Q: The target is a DUF2384 domain-containing protein from Pseudomonadota, and the binder is a nanobody.

Target sequence: MAGQLQDVSIPHDVQERTALVTFIKIAEAWGLTTDQQIVLLGAPARSTFFKWKKEGGAIPSDTLERISHVFSIYKCLNILFPDPQRADQWIKRENKYWHGRSALDHMMKGRMADLIDVRRYLDAQRGG

Starting nanobody: QVQLVESGGGLVQAGGSLRLSCAASGIILLIIAMGWYRQAPGKERELVAGIRRYEPSTYYADSVKGRFTISRDNAKNTVYLQMNSLKPEDTAVYYCAAEEVGGTSFSYWGQGTQVTVSS

Folding the sequences together gives this model.
């Protein structure tokens, strides 16, 4: 298959910054506060989070994995909900599966597994 | 997912100009790069120009540098290829392509638009 822009190799730190910027765009679409974004990323210090935003740099592999789960959740939502506004609002809606809490509330518990739970829930809705 | 719709192709005399457009729709927040490929009859598809969505970075094939300009309008989710000083060798089907974050290759392709440059 024809490749990406491989003739102009993307430095590793640019790849990490691109992932972080994409995460922030999703978080903004979901209406998340900076504090909520920090929880999703594994609770880095605020100064570290802003340094990553400005410069990129050594983002831990655990944080990059969390970001990848957020990408998958966002993608699943936009497959499940043709209306982008409904897709973006879902993360905050109360959900019986989490006993009236939202998927966002569940993820705010802060563990990698909490993100994976939401991802698996959405995958099951697609499969059906 | 993501749909890419090209427009702006056509027949033009050598030395002329064309502007191609590619409108993206669907799950566009995950798109981190878009570009233009072309394929002439009997030749392999080649990357002509690319632009990254979240940083100021562009790519041009040597054969088009100085003549083609890629740009984007993120509010309209549209990428443009301004083609100036067109030559018969630029004749090809031009394809818009998009790369998703975390992907290893361009994952989405348009249907293509024909550009024909006559002498």
């Amino acid at each position: 298959m024809a490749g990406q822009l491989q003739d102009v190799s993307i430095p590793h730190d640019v790849q990490e910054r691109t992932a972080l910027v994409t995460f922030i765009k999703i978080a903004e679409a979901w209406g998340l506060t900076t504090d909520q974004q920090i929880v999703l990323l594994g609770a880095p210090a605020r100064s570290t989070f802003f340094k990553w935003k400005k410069e990129g740099g050594a983002i831990p592999s655990d944080t990059l994995e969390r970001i990848s789960h957020v990408f998958s959740i966002y993608k699943c939502l936009n497959i499940l909900f043709p209306d982008p506004q409904r897709a973006d609002q879902w993360i905050k809606r109360e959900n019986k599966y989490w006993h009236g809490r939202s998927a966002l509330d569940h993820m705010m518990k802060g563990r990698m597994a909490d993100l994976i739970d939401v991802r698996r829930y959405l995958d099951a809705q697609r499969g059906g | 997912q993501v749909q890419l719709v090209e427009s702006g192709g056509g027949l033009v005399q050598a030395g002329g100009s064309l502007r191609l457009s590619c409108a993206a729709s669907g799950i566009i927040l995950l798109i981190i790069a878009m570009g233009w490929y072309r394929q002439a009859p009997g030749k392999e598809r080649e990357l002509v120009a690319g632009i990254r969505r979240y940083e100021p970075s562009t790519y041009y094939a040597d054969s088009v540098k100085g003549r083609f300009t890629i740009s984007r309008d993120n509010a309209k989710n549209t990428v443009y290829l301004q083609m100036n000083s067109l030559k018969p060798e630029d004749t090809a089907v031009y394809y818009c392509a998009a790369e998703e974050v975390g992907g290893t290759s361009f994952s989405y392709w348009g249907q293509g638009t024909q550009v024909t440059v006559s002498s």

How does the starting design sit?

A: The structures and binding effects here are all computed and would need experimental confirmation. Numbering runs sequentially along each chain, without an antibody scheme.

The binder's CDR1 loop lays I27, L29 and L30 across a helical patch formed by target K25, I26, F71, Y74, K75 and N78, while binder I32 meets target T18. In CDR2, R52 rests against target I10, Y54 against target V21 and K25, and Y59 against target V8, while E55 hydrogen-bonds to target T18. In CDR3, E100 forms a salt bridge with target K75, and V101 touches target F71. Framework L47 meets target L5.

Q: Could the mutations I32->R and S105->E cost the binder some of its grip?

A: Yes, the predicted grip loosens greatly. Binder I32 lies against target T18, whereas arginine, in a different pose, hydrogen-bonds to target N78 and the P84 backbone and pairs with D88. A long, charged side chain may not suit the original site. Binder position 105 has no stable contact either way.

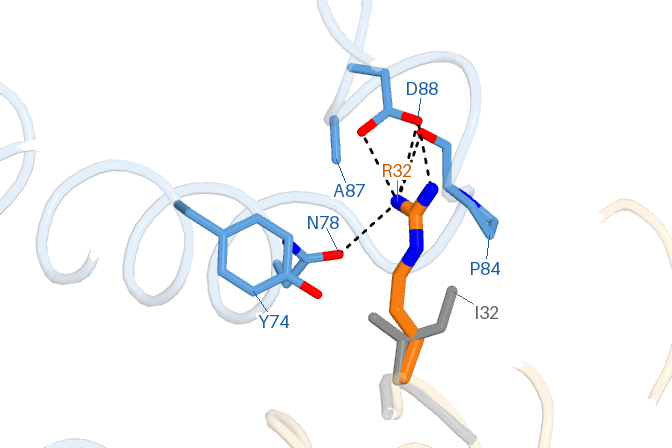
I32->R, with the old binder laid onto the new pose, shows the old side chain in gray, the new in orange, and target residues including N78, P84 and D88 in blue. Throughout, dashed lines are the polar contacts of just the one model drawn; the discussion ignores those that don't recur across predictions.

Q: Should L30->F with Y54->F be considered a gain-of-binding variant?

A: No, it is predicted to lose binding heavily. Binder L30 nestles among target F71, Y74 and K75, where a ring may be too bulky, and binder Y54 loses its hydroxyl. No reliable pose emerges to show which matters.

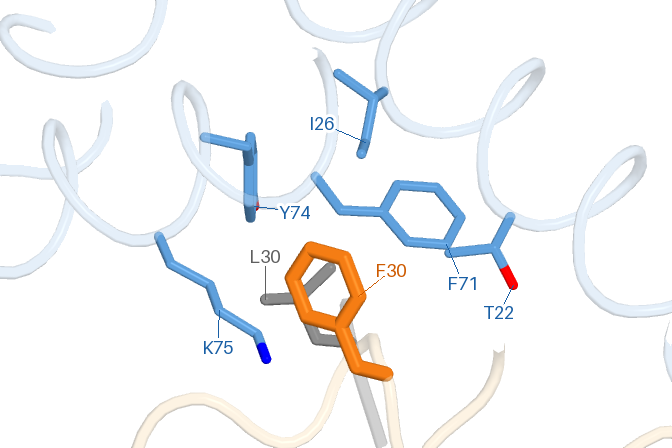
L30->F is shown with target F71, Y74 and K75.

Q: Sort E99->K with S105->E into one of three bins: stronger binder, weaker binder, or no change.

A: A much weaker binder, by prediction, with no dependable pose. Binder E99 only grazes target L5 and S105 has no steady partner, so the old contacts do not explain the loss.

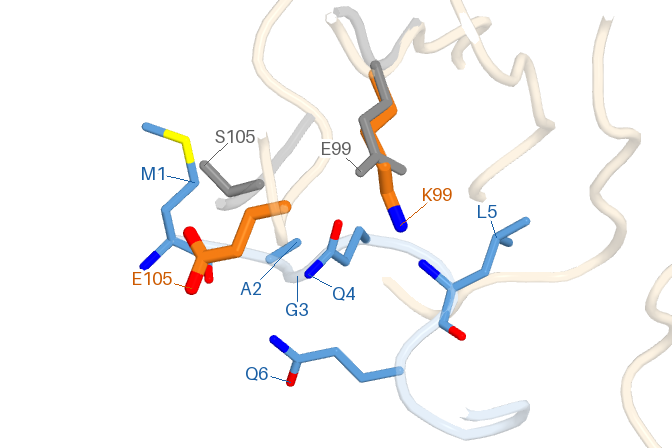
E99->K and S105->E are laid onto the earlier pose beside target M1 through Q6.

Q: Can you tell me whether A33->L with E99->F improves or worsens binding?

A: It improves predicted binding, and this candidate becomes the best design so far. Both old residues only brush target L5. Now binder L33 packs against target V8 and F99 against target I10, as the pose shifts and binder R52 leaves I10. Larger nonpolar side chains plausibly suit this hydrophobic stretch of target loop, though neither mutation can be credited alone.

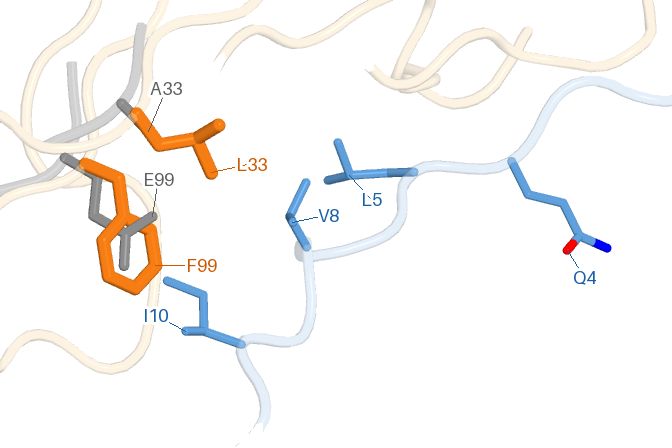
A33->L and E99->F are shown with target L5, V8 and I10.

Q: With those carried forward, choose one label for L29->F with Y108->D: beneficial, detrimental, or neutral.

A: Strongly detrimental to modelled binding, leaving no trustworthy pose. Binder L29 fits among target K25, I26 and Y74, where phenylalanine may crowd its neighbors. Binder Y108 only skims target K75, but exchanging its ring for a charge could also contribute.

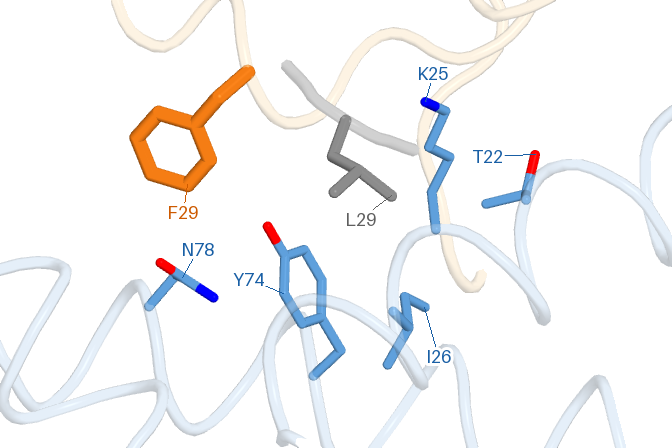
L29->F is shown with target K25, I26 and Y74.

Q: Could Y54->L with S105->V loosen the binder's grip?

A: Yes, the computed grip loosens. Binder Y54 spans target V21 and K25, while leucine keeps only V21, suggesting that the ring's reach is useful. The pose also shifts: binder position 105 grazes target Q4 instead of D7, and binder F99 picks up target Q6.

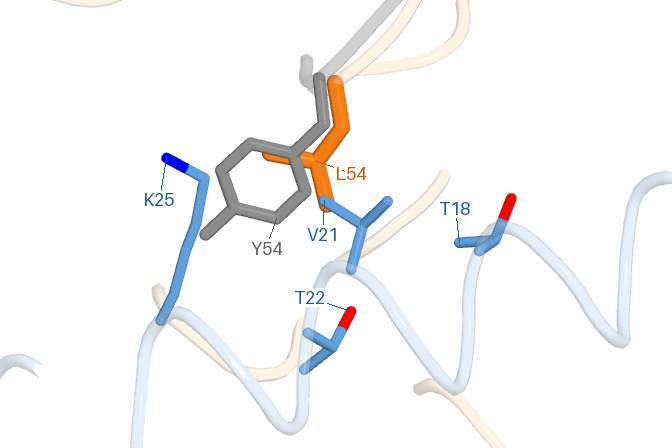
Y54->L is shown with target V21 and K25.

Q: Does I32->L with F99->L count as a gain-of-binding variant?

A: No, predicted binding falls sharply. Binder L32 keeps target T18 and adds I10, but L99 hardly reaches I10, which F99 covers. Target K75 also loses binder L30 and gains I27. Losing the ring or changing the branching at position 32 may spoil the fit, though these modest changes do not readily explain so large a drop.

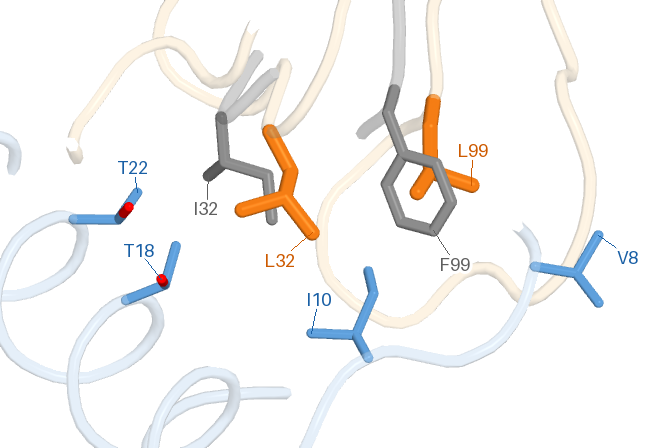
I32->L and F99->L are shown with target I10 and T18.

Q: Where does Y59->T with V101->I belong: stronger binder, weaker binder, or no change?

A: A stronger binder, as modelled, and now the best design so far. Binder V101 touches target F71, while isoleucine, one carbon larger, also reaches T18 and A19 and probably fills the space better. Binder T59 brushes target V8, where Y59 by now has no steady contact. Binder R52 also regains target I10, and E100 adds packing against target K75. The two mutations' shares cannot be separated.

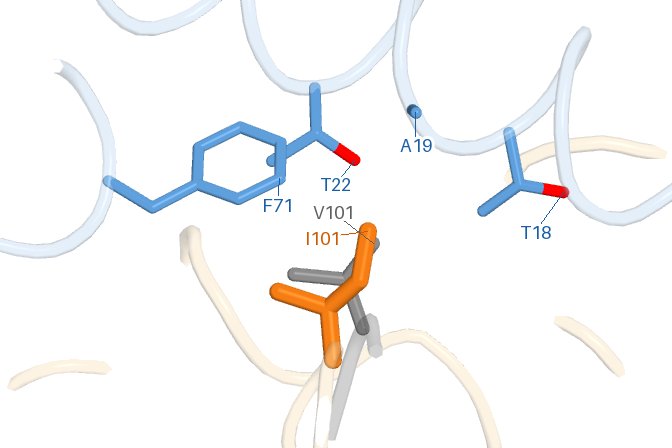
V101->I is shown with target T18, A19 and F71.

Q: Keeping that pair too, does Y54->R with Y108->F improve or worsen binding?

A: It worsens predicted binding. Arginine loses the tyrosine's contact with target V21 and puts a positive charge beside target K25, which probably repels it. Binder position 108 also gives up its faint touch on target K75.

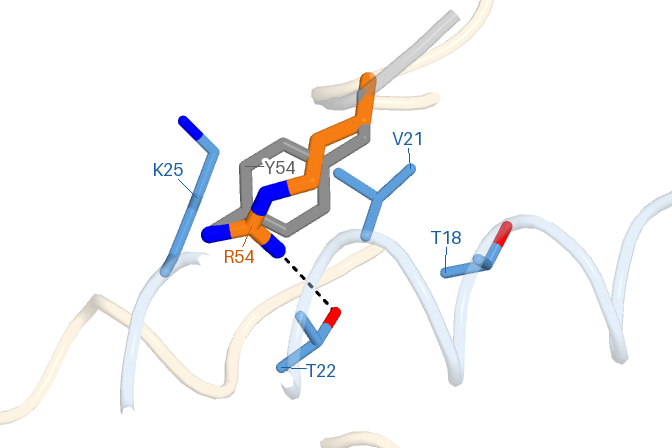
Y54->R is shown with target V21 and K25.

Q: Which label fits L29->E with E100->I: beneficial, detrimental, or neutral?

A: Severely detrimental in the prediction, with no reliable placement of the binder. Glutamate brings charge to the spot where binder L29 lies against target K25, I26 and Y74, and isoleucine cannot keep binder E100's salt bridge to target K75. Either could be responsible.

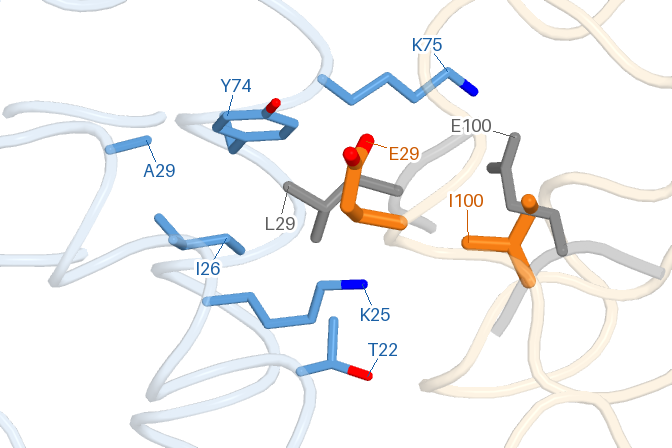
L29->E and E100->I are shown with target K25, I26, Y74 and K75.

Q: Could L30->A with Y54->I cost the binder some grip?

A: Yes, the expected grip is far looser, and no clear pose emerges. Alanine is probably too short to replace binder L30 against target F71, Y74 and K75, while isoleucine may not span target V21 and K25 as tyrosine does.

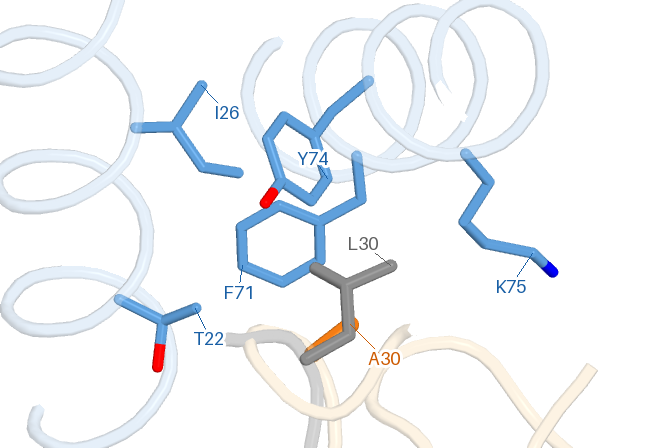
L30->A is shown with target F71, Y74 and K75.

Q: Should L29->I with F106->H be considered a gain of binding?

A: No, it is computed to lose binding. Binder I29 keeps leucine's partners, target K25, I26 and Y74. Binder F106, however, lies against target G3 with a hydrogen bond between their backbones, whereas histidine only grazes target K75. Binder E100 also loses its packing on K75. The contacts suggest a lost hold on the target's loop, without ruling out an effect of I29.

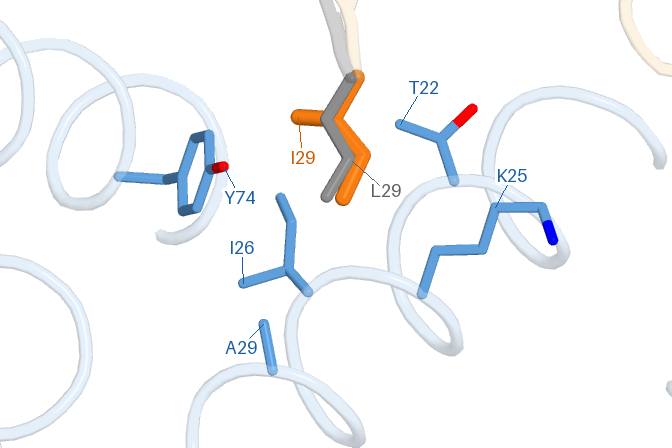
L29->I is shown with target K25, I26 and Y74.

Q: Sort I101->F with T104->M: stronger, weaker, or unchanged?

A: Far weaker, by prediction. Binder F101 keeps target A19 and F71 but loses T18, perhaps because the ring fits poorly. Binder M104 loses threonine's backbone hydrogen bond to target L5. The target's loop seems to rearrange, as binder L33 trades target V8 for L5 and binder Y37 engages target Q4.

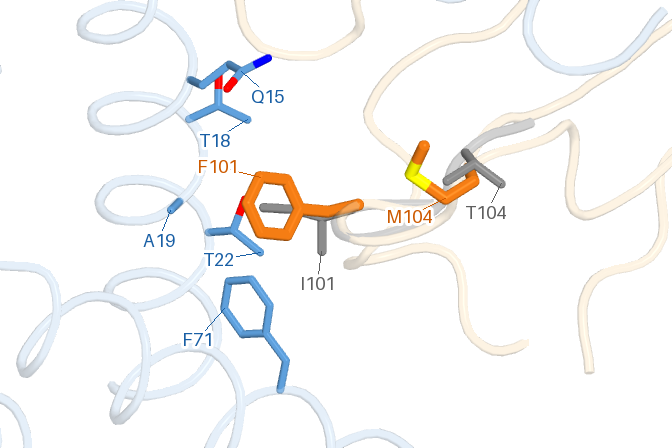
I101->F and T104->M are shown with target T18, A19 and F71.

Q: Can you tell me whether L33->F with E55->D improves or worsens binding?

A: It worsens modelled binding. Binder position 33 moves from target V8 to I10, and the shorter D55 loses glutamate's light touch on target V14 and T18. Leucine may fit beside V8 better than a ring does.

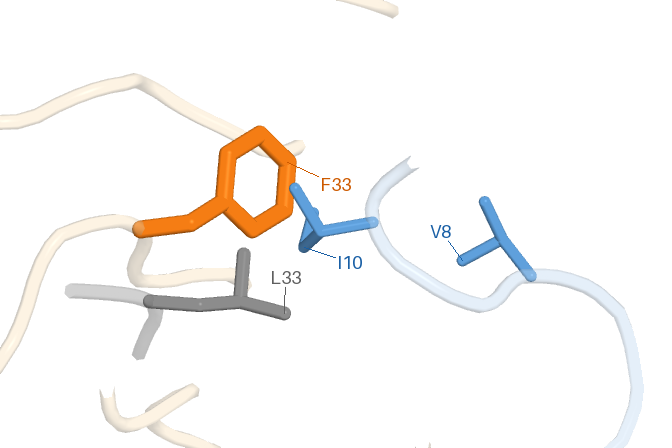
L33->F is shown with target V8 and I10.

Q: Choose one label for I32->L with E55->T: beneficial, detrimental, or neutral.

A: Highly detrimental to predicted binding, with no convincing pose. Binder I32 rests on target T18, while E55 only skims target V14 and T18. Both candidates containing I32->L fare very poorly, hinting that isoleucine's shape matters, but each carries another mutation.

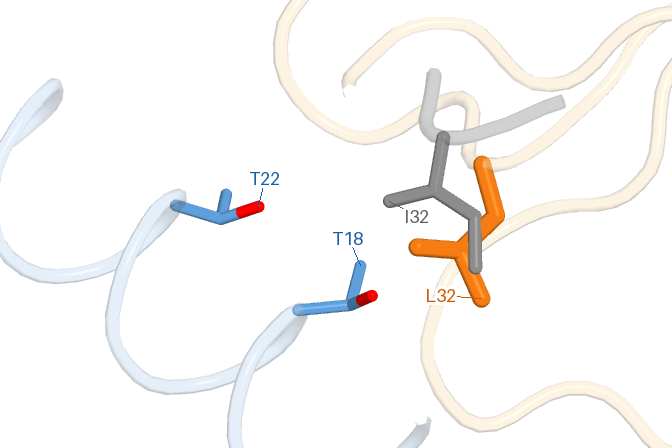
I32->L is shown with target T18 and T22.

Q: Which design is best overall?

A: The one carrying A33->L, Y59->T, E99->F and V101->I. It is predicted to bind far better than the start, with a confidently modelled interface.

Final sequence: QVQLVESGGGLVQAGGSLRLSCAASGIILLIILMGWYRQAPGKERELVAGIRRYEPSTTYADSVKGRFTISRDNAKNTVYLQMNSLKPEDTAVYYCAAFEIGGTSFSYWGQGTQVTVSS

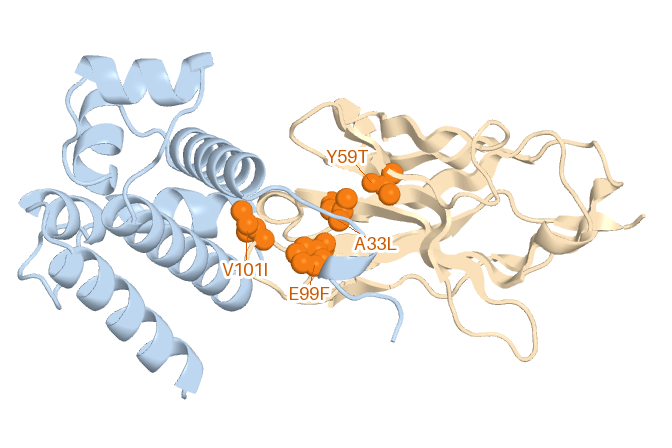
The final complex shows the target in pale blue, the binder in pale orange, and side chains that differ from the start as orange spheres.

Q: What does this target want from a binder?

A: On the target's helices, the predictions favor closely fitting aliphatic side chains: binder L29 against target I26 and Y74, L30 against target F71 and Y74, I32 against target T18, and I101 among target T18, A19 and F71. They also favor binder Y54 across target V21 and K25, and E100 paired with target K75.

Along the target's N-terminal loop, they favor nonpolar bulk, with binder L33 on target V8 and F99 ending up on target L5. Binder T104 and F106 hydrogen-bond through their backbones to target L5 and G3, while binder Y37 and R52 add further hydrogen bonds to that loop.

Because the mutations come in pairs, preferences at single positions remain inferences. On the binder, the predictions argue against rings at 29, 30, 33 and 101, charges at 29, 32 and 54, shrinking L30, reshaping I32, and giving up the salt bridge or the backbone hydrogen bonds.